The target is a sigma-70 family RNA polymerase sigma factor from Candidatus Phytoplasma stylosanthis, possibly just one domain of it. The site is a mostly helical surface with both nonpolar and charged side chains.

Target sequence: MIKKAFLKKAKTRETEKLLTLFLKDKKNLKLRDKIIKNYEEFVWKMVHSFQYYPKVIEKQDLFQEGILGLPKVLHKYEDIRYSFLNYAIDIIKSNLRELIRKCHIP

Starting design, a 63-residue minibinder: QQDYSPLLRWLMEQRREKAREIFRDRGRDPDAIDRAIAARGPFEPTLAGYEAFKAFIREQLRR

Here is the predicted structure of the unmutated complex.
Amino acid sequence: MIKKAFLKKAKTRETEKLLTLFLKDKKNLKLRDKIIKNYEEFVWKMVHSFQYYPKVIEKQDLFQEGILGLPKVLHKYEDIRYSFLNYAIDIIKSNLRELIRKCHIP
Amino acid sequence: QQDYSPLLRWLMEQRREKAREIFRDRGRDPDAIDRAIAARGPFEPTLAGYEAFKAFIREQLRR
């Protein structure tokens, strides 16, 4: 049984409405960015799940990398019946791990 | 072709707000962060501009 751990129900409904609109108009960058901002708390939760990384990396560096990974994921997302969050999780975690791998010295 | 400038501006804003919180937590004037940014001048909404902004904020926090 999978827990609904990442989003509050009301924000999930708003974001699903925005995702539906975005699928009809993928050139709408204001809508894209509103969706991404609605995932701010989710991206922070993913960042906080990383406990071991070099001290030169700040949590805000991981957050920025997570946020900047979302436009490409949104562009590829096609079917509202499948959770955007589940679709994005592995991609964002991979991006964060790559940042950690690269950044012992800037 | 994705335009990242609005997200980069938003990320700079997030870092500015965090720096202000850090100053406030240390008993310093958070508006000193905003005065330092104004004195330095604008940062471009590019990856390079964001990296420059990050380095600038780190230096302000070291003081």

The binder meets the site through its opening loop and its first and third helices. All structures and binding outcomes here are predictions from modeled complexes, not measurements. Each candidate changes binder residues in the incumbent, the best design so far, and is compared with it.

Here's my read on Gln2→Pro with Glu51→Gln: probably a large loss in affinity. Gln2, in the opening loop, hydrogen-bonds to target Arg32, while Glu51 on helix 3 only grazes target Gln64. The candidate has no reliable bound pose, and these modest contacts don't explain so large a drop.

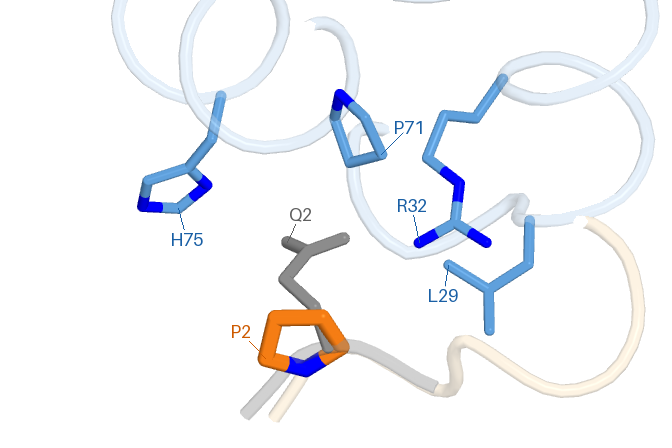
Gln2→Pro overlaid on the incumbent's pose near target Arg32 and His75, with the old side chain gray, the new one orange and target residues blue. In every panel, a dashed line is a polar contact in that particular model; the text counts only contacts that most of the models share.

Arg15→Asp, Lys18→Gln and Glu51→Thr: a much worse binder, by prediction. On helix 1, Arg15 forms salt bridges with target Glu58 and Asp61, and both it and Lys18 lie against target Gln60. Aspartate would face those acids with a like charge, which may be why no convincing complex emerges.

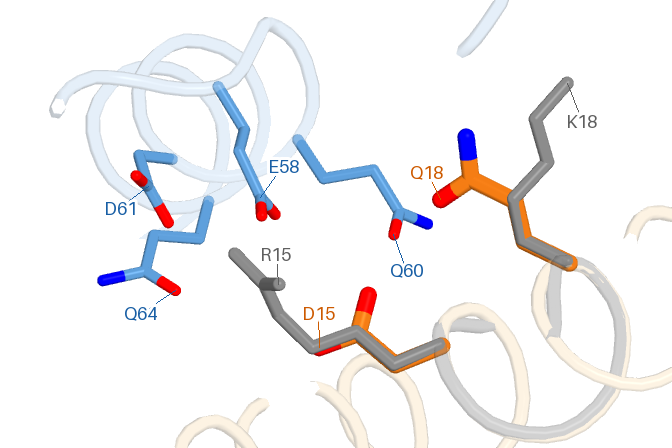
Arg15→Asp and Lys18→Gln overlaid near target Glu58, Gln60 and Asp61.

The model suggests that Asp3→Ser, Arg15→Lys and Lys18→Glu leave affinity far lower. The pose becomes uncertain. Asp3 bonds to target Arg32 through the backbone, which serine might preserve. Lysine keeps the charge at 15 but lacks arginine's reach, and Glu18 brings an acid toward the target's acidic patch.

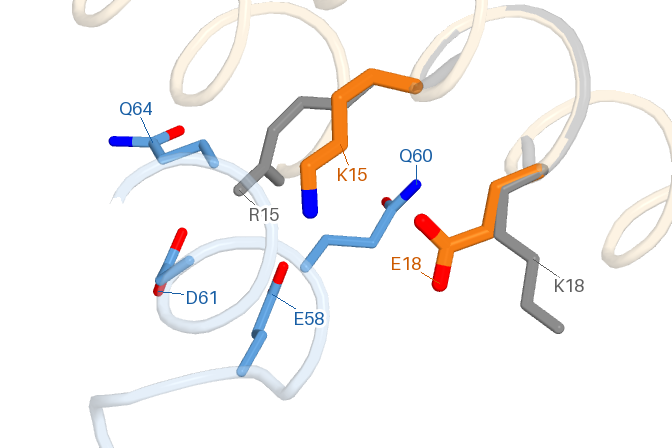
Arg15→Lys and Lys18→Glu overlaid near target Glu58, Gln60 and Asp61.

Predicted binding after Gln2→Phe, Tyr4→Trp and Lys18→Asn is much weaker. Tyr4, at the start of helix 1, rests on target Pro71. Larger rings may crowd this end, and asparagine may fall short of target Gln60, but no trustworthy pose is available to check.

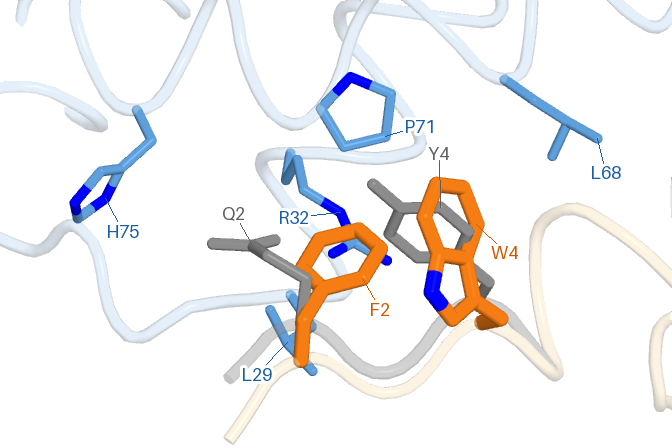
Tyr4→Trp and Gln2→Phe overlaid near target Arg32, Pro71 and His75.

My read on Tyr4→Leu, Gln14→Leu and Lys54→Val: probably a gain in affinity. Leu4 keeps the contact with target Pro71. On helix 1, position 14 trades a hydrogen bond to target Glu40 for packing against target Phe63, which binder Trp10 gives up. On helix 3, position 54 loses its salt bridge to target Asp61 and just brushes target Gln64, while binder Gln2 gains contact with target His75. Burying leucine against an aromatic ring may outweigh the lost polar bonds. All three changes enter the incumbent.

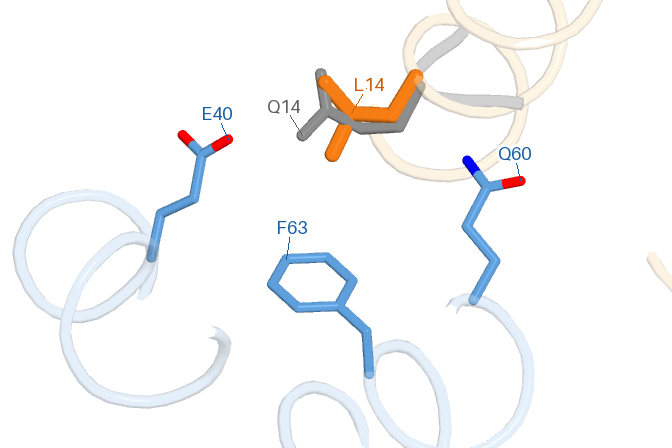
Gln14→Leu with target Glu40, Gln60 and Phe63.

Leu7→Asn with Tyr50→Leu: a far worse predicted binder, with no settled pose. Leu7 on helix 1 nestles among target Asp33, Ile36 and Pro71, where a polar amide probably fits poorly. Tyr50 on helix 3 both packs against and hydrogen-bonds to target Gln64, and leucine has no hydroxyl to offer.

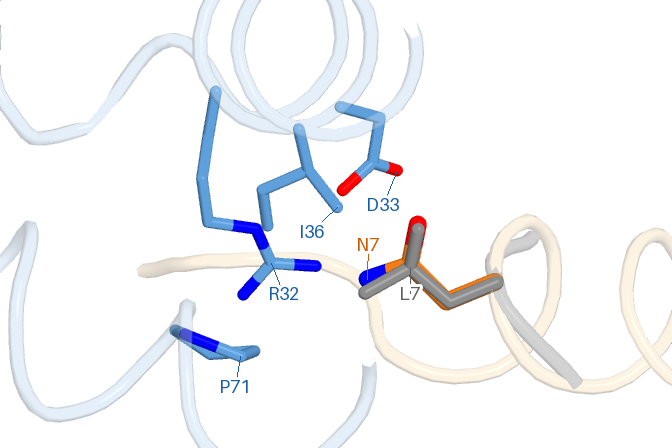
Leu7→Asn overlaid near target Asp33, Ile36 and Pro71.

The model suggests that Pro6→Lys, Leu11→Val and Val54→Gln lower affinity sharply. Pro6, early in helix 1, and Val54 hardly reach the target, but Leu11 sits among target Phe63, Gln64, Ile67 and Leu68. Valine is shorter and less suited to helices, so it may underfill that space. No dependable complex forms.

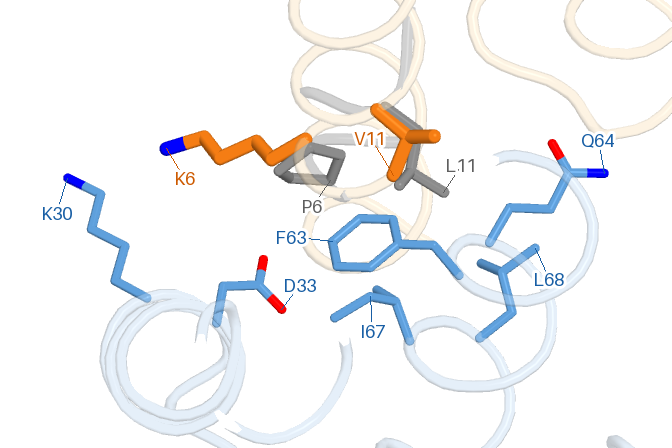
Leu11→Val and Pro6→Lys overlaid near target Asp33, Phe63, Ile67 and Leu68.

Binding after Pro6→Gly, Trp10→Arg and Glu59→Ala is expected to be much weaker. Trp10 on helix 1 spreads over target Lys37, Glu40 and Ile67, whereas Pro6 is marginal and Glu59 on helix 3 makes no lasting contact. Losing the broad ring plausibly contributes, though the pose is too uncertain to tell.

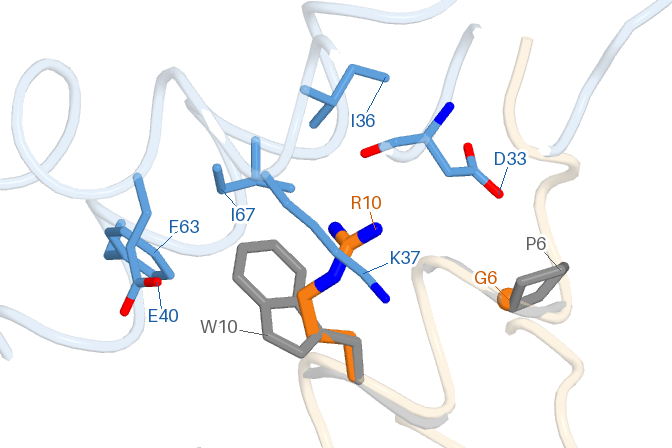
Trp10→Arg and Pro6→Gly overlaid near target Asp33, Lys37, Glu40 and Ile67.

Here's my read on Leu14→Phe with Arg58→Glu: probably a steep loss in affinity. Phenylalanine may be too bulky where Leu14 meets target Phe63. Binder Arg58, on helix 3, pairs with target Glu58 and Asp61, so reversing its charge likely turns attraction into repulsion. The candidate finds no credible pose.

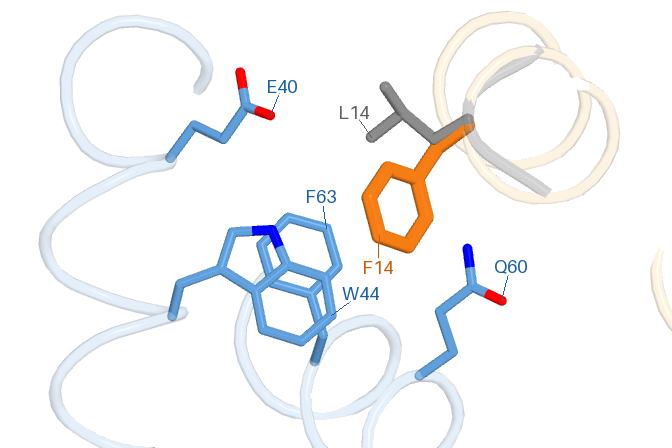
Leu14→Phe overlaid near target Glu40, Trp44, Gln60 and Phe63.

Lys18→Arg with Arg58→Lys: a better binder, in the model. Arg18 still lies against target Gln60, and Lys58 keeps the salt bridge to target Asp61 while losing the one to target Glu58. Both remain positive beside the acidic patch, but the contacts don't explain the gain. Both changes are carried forward.

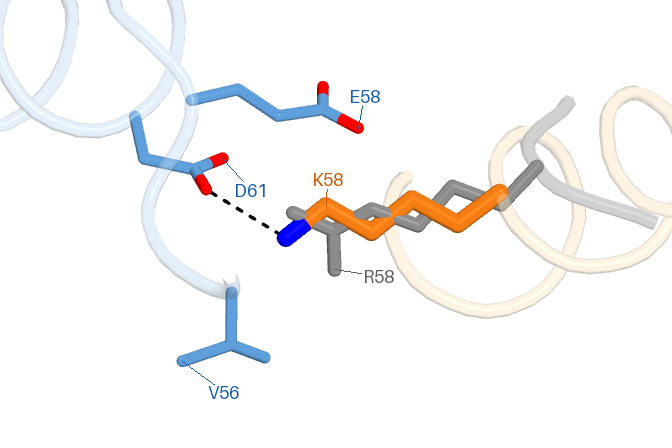
Arg58→Lys with target Val56, Glu58 and Asp61.

The model suggests that Gln2→Pro, Trp10→Arg and Arg63→Gln leave affinity lower than before. Position 2 stays peripheral, and binder position 63 in the tail has no stable contact either way. Arg10 gains a salt bridge to target Glu40, but gives up tryptophan's packing and sits near the like charge of target Lys37, probably a poor trade.

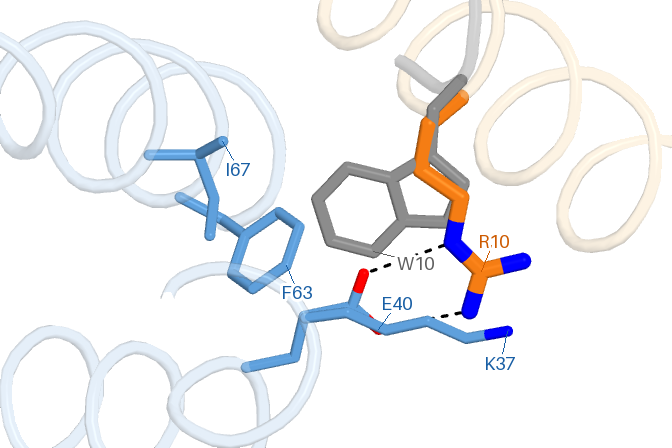
Trp10→Arg with target Lys37, Glu40, Phe63 and Ile67.

Computed binding after Leu8→Arg, Arg15→Glu and Tyr50→Phe is far weaker, with no reliable pose. Each change threatens a contact. Arg8 puts a charge where helix 1 meets target Leu68, and Glu15 faces the acids that arginine paired with. Phe50 lacks the hydroxyl for bonding to target Gln64, which Arg15 also hydrogen-bonds to in the incumbent.

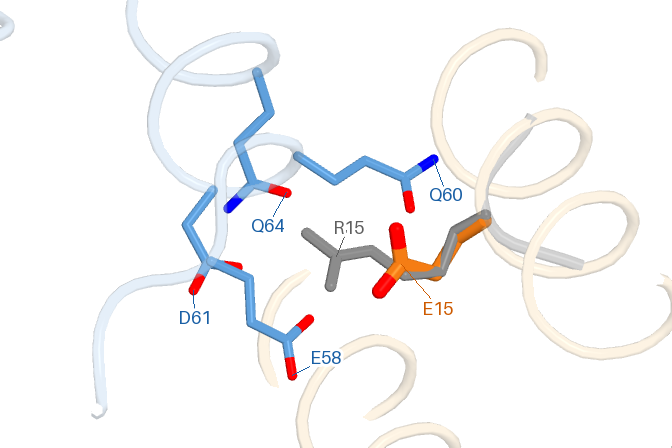
Arg15→Glu overlaid near target Glu58, Gln60, Asp61 and Gln64.

My read on Pro6→Ser, Leu7→Ala and Arg18→Gln: probably a large drop in affinity. Alanine would leave a gap against target Ile36 and Pro71, and glutamine removes the positive charge beside target Gln60. Either could account for the unresolved pose more readily than the marginal position 6.

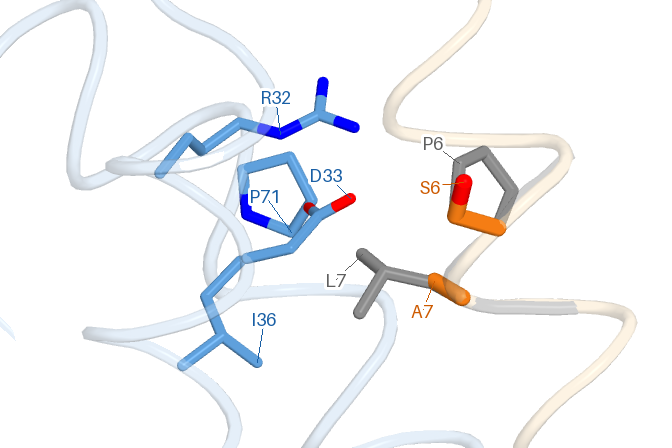
Leu7→Ala and Pro6→Ser overlaid near target Asp33, Ile36 and Pro71.

Leu7→His, Trp10→Asp and Tyr50→Ser: a much worse predicted binder. Polar groups replace the packing against target Ile36 and Ile67, aspartate approaches target Glu40, and serine is probably too short to reach target Gln64. No convincing complex remains.

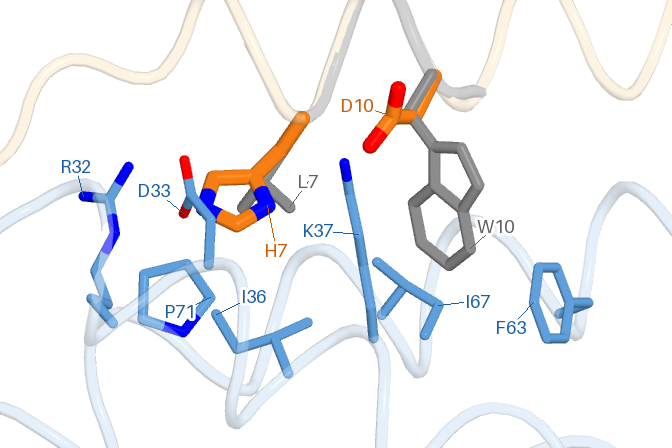
Leu7→His and Trp10→Asp overlaid near target Ile36, Lys37, Ile67 and Pro71.

The model suggests that Gln2→Pro, Pro6→Gly and Phe53→Tyr raise affinity. Where Gln2 now only skims target Leu29, Arg32 and His75, Pro2 settles against His75. Gly6 still grazes target Asp33, and position 53 on helix 3 stays out of steady contact. The proline ring may help, but it also appears in weaker candidates, so the gain belongs to the set. All three join the incumbent.

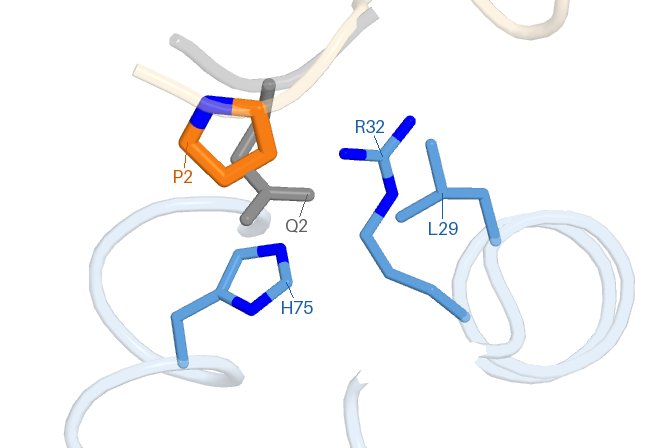
Gln2→Pro with target Leu29, Arg32 and His75.

Binding after Gln1→Pro, Arg18→Ala and Asp25→Glu is predicted to be much weaker, and the pose is uncertain. Neither Gln1 at the terminus nor Asp25 on helix 1 holds a target contact, so suspicion falls on losing Arg18's packing against target Gln60.

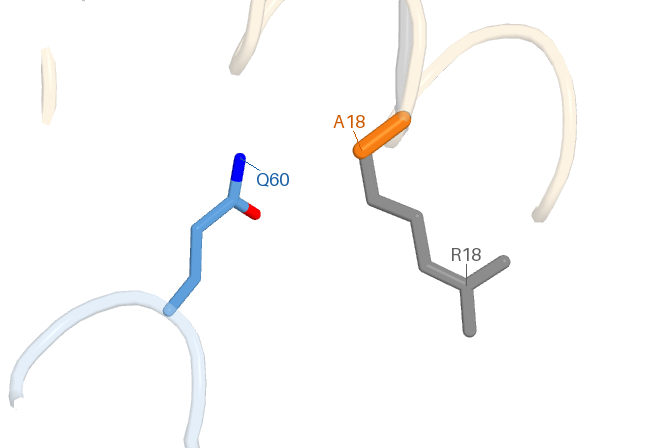
Arg18→Ala overlaid near target Gln60.

Here's my read on Asp3→Tyr, Gly6→His and Arg18→Gln: probably a major loss in affinity. New rings near target Arg32 and Asp33 could disturb Asp3's backbone hydrogen bond, and position 18 again loses its long, positive side chain. Without a dependable pose, these effects can't be separated.

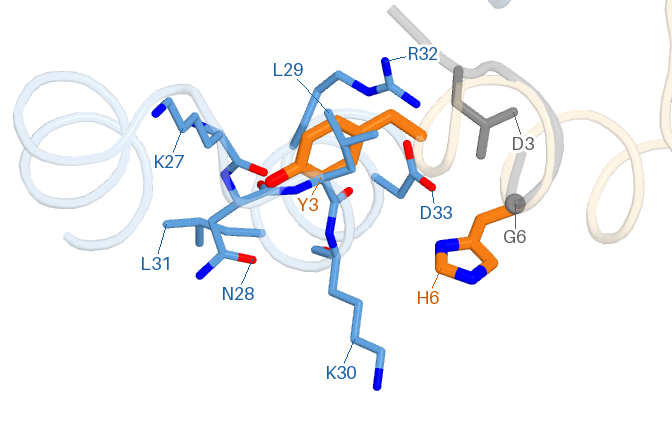
Asp3→Tyr and Gly6→His overlaid near target Leu29, Arg32 and Asp33.

Phe23→Leu with Glu51→Gln: no real change in predicted binding. Neither position, on helices 1 and 3 respectively, touches the target consistently before or after, which probably explains the tolerance. The incumbent stays.

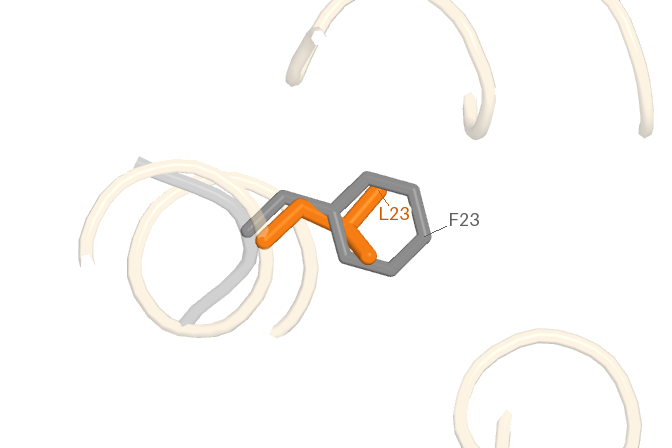
Phe23→Leu, with no target residue close enough to draw.

The model suggests that Arg18→Ala with Ala52→Arg leaves affinity far lower. Position 52 on helix 3 makes no lasting contact in either form. Ala18 loses the packing against target Gln60 and merely brushes target Gln64. The hydrogen bonds from binder Leu14 to target Gln60 (through the backbone) and from binder Arg15 to target Gln64 also vanish, suggesting that Arg18 helps seat this stretch of helix.

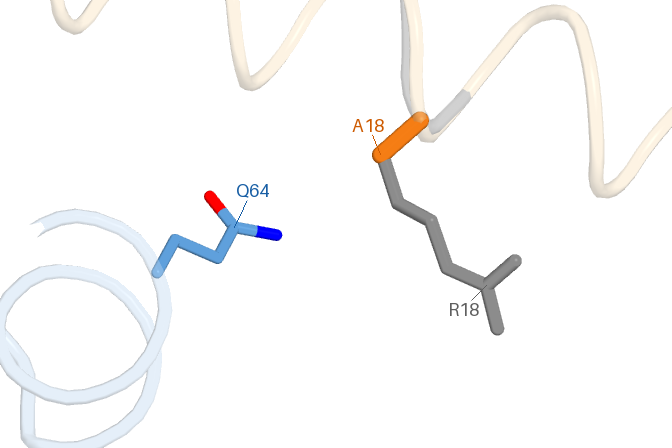
Arg18→Ala near target Gln64, with the old binder laid onto the new pose.

The best design overall carries Gln2→Pro, Tyr4→Leu, Pro6→Gly, Gln14→Leu, Lys18→Arg, Phe53→Tyr, Lys54→Val and Arg58→Lys. It has a confidently modeled interface and is predicted to bind far better than the start.

Final design: QPDLSGLLRWLMELRRERAREIFRDRGRDPDAIDRAIAARGPFEPTLAGYEAYVAFIKEQLRR

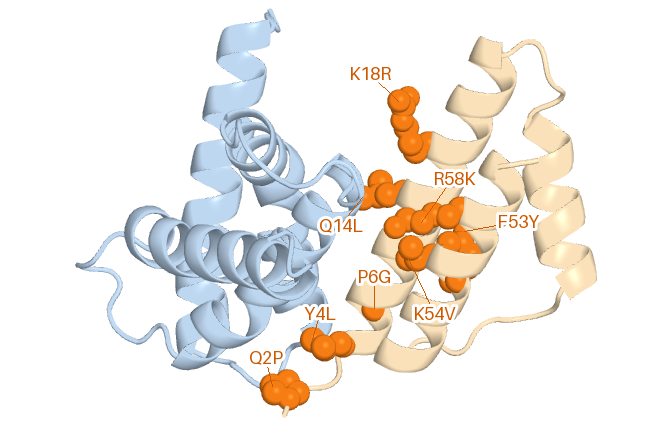
The final complex, with the target pale blue, the binder pale orange and side chains that differ from the start as orange spheres.

For this target, the predictions favor a nonpolar face on helix 1. Binder leucines 4, 7, 8, 11 and 14 cover target Ile36, Phe63, Ile67, Leu68 and Pro71, and Trp10 lies across target Lys37, Glu40 and Ile67. Beside that face they favor long, positive side chains: Arg15 and Lys58 pairing with the target's acidic patch, and Arg18 against target Gln60. Binder Tyr50 supplies a ring and hydroxyl for target Gln64, while the opening loop meets target His75 and Arg32.

Because changes came in groups, the warnings are inferences. The predictions argue against acids at binder positions 15, 18 and 58, short or uncharged side chains at 18, smaller or polar replacements in the nonpolar face, and giving up Trp10 or Tyr50.